# Mutating a minibinder against the tRNA threonylcarbamoyladenosine biosynthesis protein TsaE

The target was TsaE from Gemmatimonadota.

Target sequence: MAADSLGYLLGRGAPRAPDRDSLEAWGRALGAVLPRPVVITLEGDLGAGKTTLVRAICVGIGVAAIEAVTSPTFSIIQQYDAPRGPVIHADLYRLRSDAELEMLGWDELVEGAPVLLVEWPDRAVNTLPRDTIHVVLGHDPENADRRLLRIHAPTMR

Starting minibinder: VAFSEELARLFLFALVYFVRLLRRYKRRKRRGDSGRVRREIRRYKRRRERMIRMLRRHSSRGEDVEAEVTRLEQILDAIVEEMMRQ

All structures and binding outcomes below were computed, and none was measured.

## Round 1: Arg24→Ala

Arg24→Ala, in the binder's first helix, was predicted to be neutral. It removed a salt bridge to target Glu108, and binder Tyr17 also stopped packing against that glutamate. The bridge therefore appeared dispensable, perhaps because binder Arg47 also paired with Glu108. The starting design was retained.

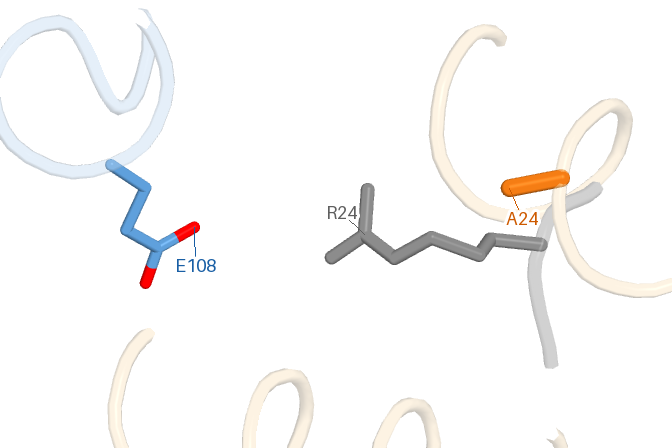
Arg24→Ala beside target Glu108, with the old side chain in gray, the new one in orange and the target in blue. Only one of the repeated predictions is pictured each time, with dashes for its possible hydrogen bonds; the description keeps to bonds found in a majority of the models.

## Round 2: Glu6→Lys/Arg20→Leu/Arg47→Ser

This combination was predicted to be strongly deleterious, and no reliable bound structure emerged. In the starting binder, Glu6 had no stable target contact, Arg20 lay against target Ile77 and Leu109, and Arg47 reached from the second helix to form salt bridges with target Asp107 and Glu108 and a hydrogen bond to the Glu102 backbone. Serine is too short and lacks the charge to replace that network, a plausible but untested cause. The mutations were discarded.

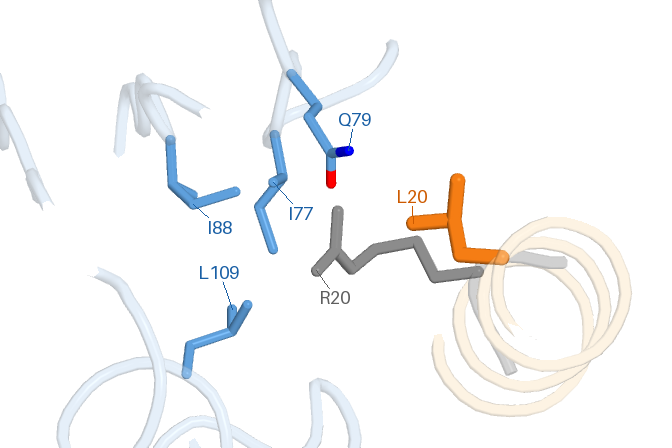
Arg20→Leu, overlaid on the earlier pose, near target Ile77, Gln79, Ile88 and Leu109.

## Round 3: Arg20→Leu/Arg36→Ala

The prediction for this pair was beneficial, and it became the best design so far. Binder Leu20 packed against target Ile77 and Leu109, as the arginine had, but without bringing a charge to these nonpolar side chains. Position 36, in the second helix, had no lasting target contact before or after. Leucine was thus the likelier contributor, although it was not tested alone. The result also shifted suspicion for round 2 toward the other mutations made there.

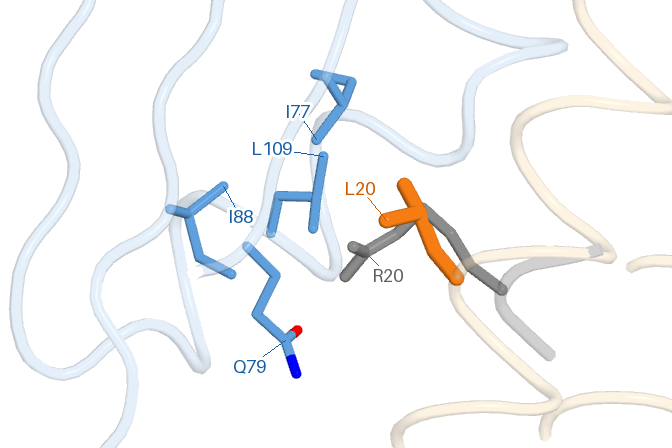
Arg20→Leu near target Ile77, Gln79, Ile88 and Leu109.

## Round 4: Leu10→Asn/Leu20→Asp/Met51→Ile

Together these mutations were predicted to be severely deleterious, leaving the binder's placement uncertain. Binder Leu10 had rested on target Ala99, Glu100 and Met103, Leu20 on Ile77 and Leu109, and Met51 on Met103. Asparagine and aspartate are costly to strip of water and probably suited these largely nonpolar sites poorly, but the individual effects could not be separated. None was kept.

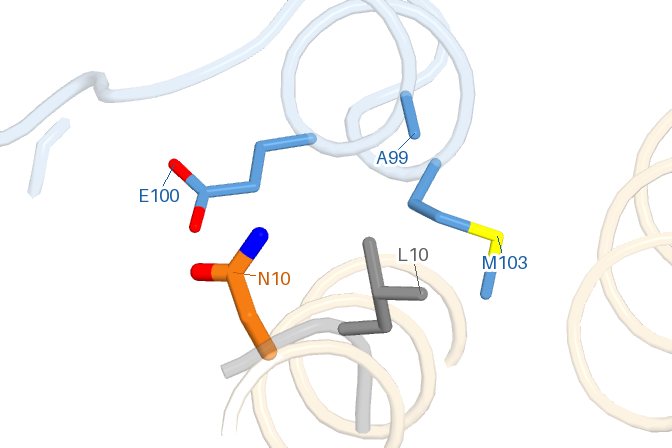
Leu10→Asn, overlaid on the earlier pose, with target Ala99, Glu100 and Met103.

## Round 5: Leu10→Phe/Phe13→Leu/Arg23→Met

These first-helix mutations were predicted to be deleterious and were dropped. Binder Phe10 kept the leucine's partners, and Met23 packed against target Gln79, which the arginine had only grazed. Leu13, however, retained target Leu95, Glu100 and Met103 while losing Ile76 and Leu104, and binder Arg9 no longer packed on Glu100. The shorter reach of leucine may have left the hydrophobic patch underfilled, though the added bulk at position 10 could also have mattered.

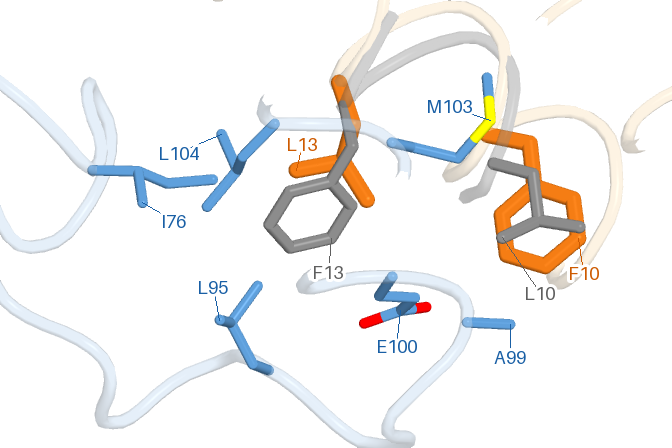
Phe13→Leu and Leu10→Phe against target Ile76, Leu95, Ala99, Glu100, Met103 and Leu104.

## Round 6: Leu10→Phe/Arg47→His/Met54→Thr

A deleterious effect was predicted for this set, so it was not adopted. Binder Phe10 again preserved the contacts of Leu10. His47 lay against target Met103 and Gly105 but lost the salt bridges to Asp107 and Glu108 and the hydrogen bond to the Glu102 backbone. Binder Thr54 hydrogen-bonded to Glu102 and stayed on Met103, but no longer reached Ala99. Shorter and mostly uncharged, histidine was probably a poor match for the acidic patch, although Phe10, shared with round 5, remained suspect.

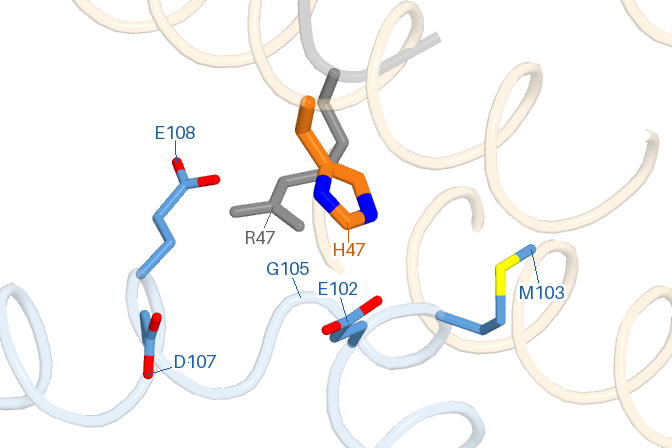
Arg47→His with target Glu102, Met103, Gly105, Asp107 and Glu108.

## Round 7: Glu5→Asp/Arg43→Gln

The two mutations were predicted to be strongly deleterious, with no dependable binding pose. Binder Glu5 had formed a salt bridge with target Arg96, and binder Arg43 had packed against target Glu108. Aspartate shortens the acid's reach, while glutamine removes a positive charge near an acidic surface. Either could have contributed, but these modest contacts did not readily explain so large an effect. The best design so far stood.

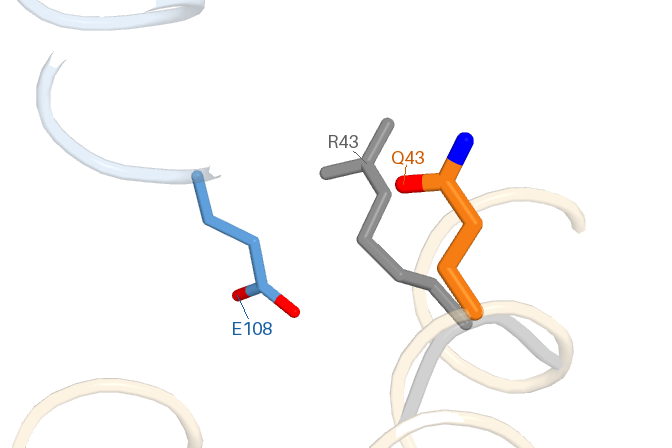
Arg43→Gln, overlaid on the earlier pose, near target Glu108.

## Round 8: Arg9→Ala

On its own, Arg9→Ala was predicted to be highly deleterious and was rejected. The binder could no longer be placed with confidence. Arg9 had formed a salt bridge with target Glu100, hydrogen-bonded to the Arg94 backbone and packed against Arg96 and Glu100. Alanine offers neither the reach nor the charged, hydrogen-bonding tip. These interactions apparently outweighed any repulsion between the binder's arginine and target Arg96.

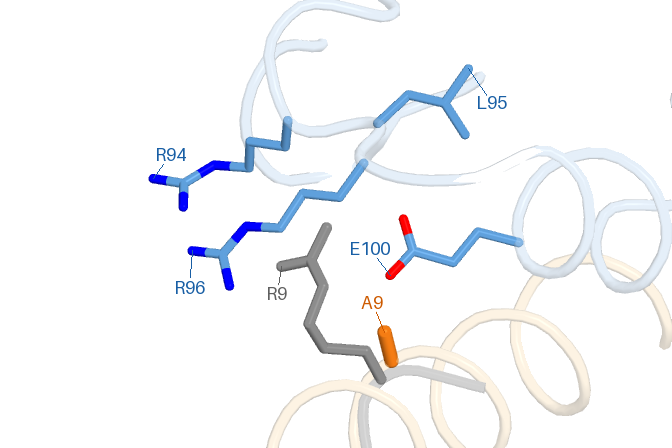
Arg9→Ala, overlaid on the earlier pose, with target Arg94, Leu95, Arg96 and Glu100.

## Round 9: Phe13→Tyr/Tyr17→Ile/Leu55→Asp

This variant was predicted to be strongly deleterious and gave no trustworthy complex. Binder Phe13 had occupied the patch around target Ile76, Leu95 and Leu104. Tyr17 had covered target Leu104, Gly105 and Glu108 and hydrogen-bonded to the last, while Leu55 had touched Met103. The mutations added a hydroxyl at a largely nonpolar site, removed one that had a partner, and put a charge beside the methionine. Any of these might have been responsible, and all were set aside.

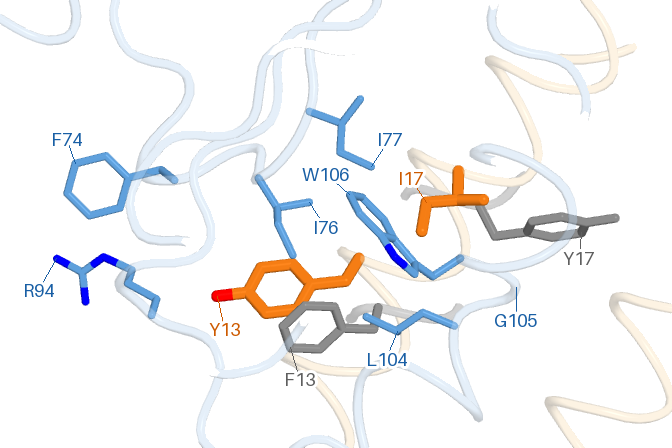
Phe13→Tyr and Tyr17→Ile near target residues including Ile76, Arg94, Leu104 and Gly105.

## Round 10: Met51→Ser

Met51→Ser, in the second helix, was predicted to be beneficial and was carried forward. The methionine had packed against target Met103, whereas serine hardly reached it. Binder Tyr17 gained contact with target Leu109, while the Arg24 salt bridge and Arg43 packing at target Glu108 disappeared. A smaller residue may have let the helices settle differently around Met103, but the contacts alone did not account for the gain.

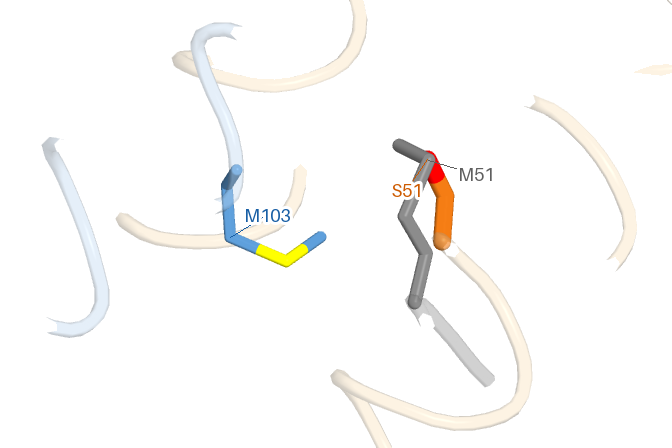
Met51→Ser beside target Met103.

## Round 11: Val16→Gln/Met54→Val

These mutations were predicted to be neutral and were not retained. Binder Gln16 kept the valine's contacts with target Ile76, Ile77 and Leu104 and extended to Ser75. Val54 packed against target Glu102 and Met103 as the methionine had, and binder Ser51 came into firmer contact with Met103. Both positions seemed to tolerate a different side chain when packing was preserved, although opposing effects could have cancelled.

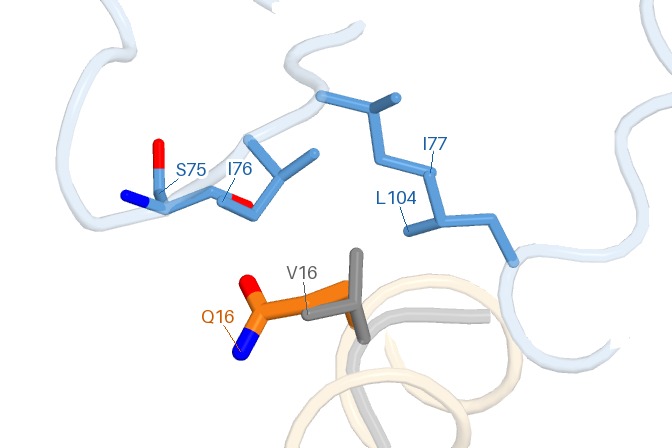
Val16→Gln with target Ser75, Ile76, Ile77 and Leu104.

## Round 12: Glu5→Arg/Phe13→Tyr

The predicted effect of this pair was strongly deleterious, leaving the best design so far unchanged. Binder Arg5 lost the salt bridge to target Arg96, replacing an opposite charge with a like one. Tyr13 kept the phenylalanine's packing and added a hydrogen bond to the target's Arg94 backbone, but binder Val16 lost contact with Ile77. Charge reversal was a plausible cause. However, Tyr13 had also been present in round 9, so its hydroxyl may have carried a cost despite the new bond.

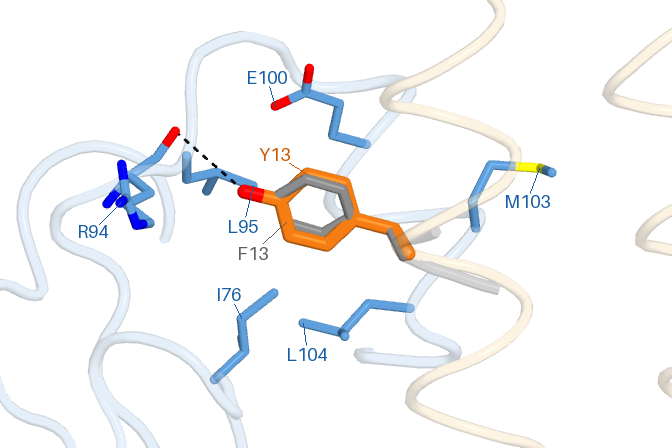
Phe13→Tyr among target Ile76, Arg94, Leu95, Glu100, Met103 and Leu104.

## Round 13: Leu55→Ala/Val65→Ala/Leu72→Phe

This combination was predicted to be beneficial and became the best design so far. Binder Ala55 largely withdrew from target Met103, while Phe72 reached it from the third helix, where leucine had made no stable contact. Position 65 remained away from the target. Binder Ser51 also packed on Met103 and Arg43 formed a salt bridge with target Glu108, though Tyr17 lost Leu109. Trimming position 55 may have made room for the aromatic ring, but no mutation was tested separately.

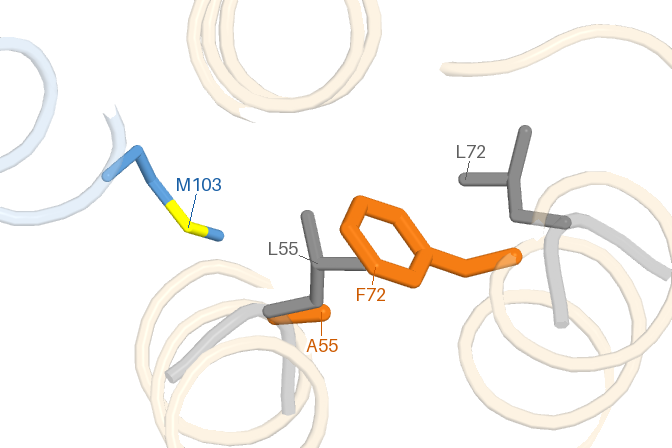
Leu55→Ala and Leu72→Phe around target Met103.

## Round 14: Ala14→Gly/Arg24→Glu/Met54→Val

The set was predicted to be severely deleterious, yielded no credible pose and was discarded. Binder Ala14 had packed against target Met103, Met54 had touched Ala99, Glu102 and Met103, and Arg24 no longer had a steady partner. Val54 had been tolerated in a different background in round 11, making the other mutations likelier causes. Glycine removes a packing methyl group and tends to destabilize helices, while Glu24 could have repelled target Glu108.

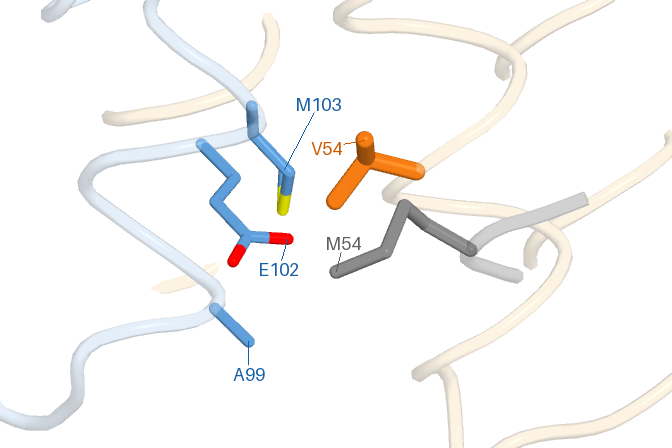
Met54→Val with target Ala99, Glu102 and Met103.

## Round 15: Arg57→Glu

Arg57→Glu was predicted to be neutral. Neither side chain at this position in the binder's second helix made a stable target contact, which probably explained why reversing the charge mattered so little. The mutation was not kept.

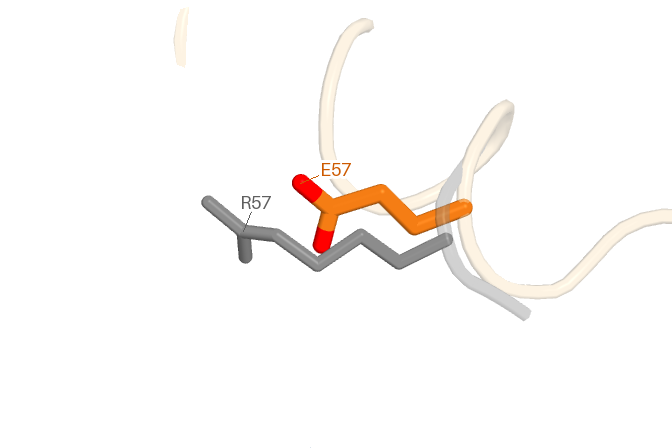
Arg57→Glu, with no target residue near enough to be drawn.

## Round 16: Ala67→Glu

The prediction for Ala67→Glu, in the binder's third helix, was neutral, and alanine was retained. Neither residue engaged the target, so the added charge presumably stayed in solvent.

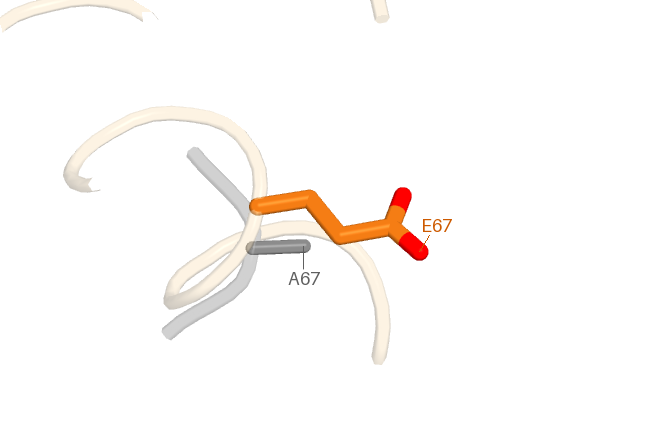
Ala67→Glu, with no target residue within drawing range.

## The final design and what the predictions favored

The best design overall came from round 13 and carried Arg20→Leu/Arg36→Ala/Met51→Ser/Leu55→Ala/Val65→Ala/Leu72→Phe. Its interface was modelled with confidence, and its predicted binding was far better than that of the starting design.

Final sequence: VAFSEELARLFLFALVYFVLLLRRYKRRKRRGDSGAVRREIRRYKRRRERSIRMARRHSSRGEDAEAEVTRFEQILDAIVEEMMRQ

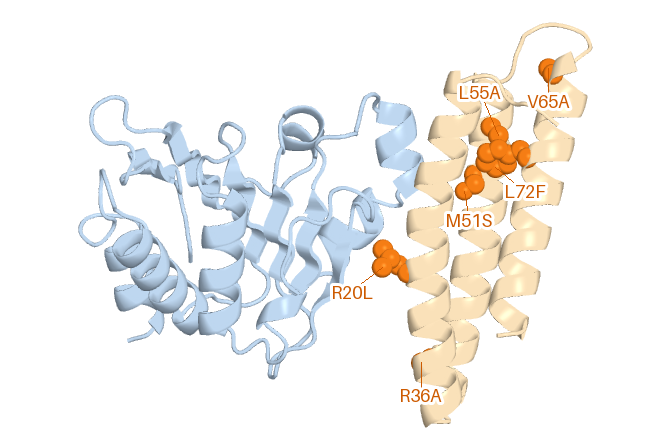
The final complex, with the target in pale blue, the binder in pale orange and the side chains that differ from the start as orange spheres.

The predictions favored a hydrophobic center flanked by arginines. On the binder's first helix, Leu10 and Ala14 covered target Met103, Phe13 spanned Ile76, Leu95 and Leu104, and Leu20 met Ile77. Tyr17 combined packing on target Leu104 with a hydrogen bond to Glu108. Around Met103, the preferred arrangement paired small residues at binder positions 51 and 55 with Phe72 and a nonpolar residue at 54.

Binder Arg9, engaging target Glu100 and the Arg94 backbone, had the clearest individual support. Arg43, Arg47 and Arg50 supplied long, positive side chains for the acidic patch of target Glu102, Asp107 and Glu108. Binder positions 57 and 67 tolerated glutamate, and 24 tolerated alanine.

The predictions argued against truncating binder Arg9. Less certainly, because the mutations came in groups, they also disfavored replacing Glu5, Leu10, Phe13, Tyr17, Arg43 or Arg47, introducing glycine at 14, or placing acids at 20, 24 or 55, near the target's hydrophobic and acidic surfaces.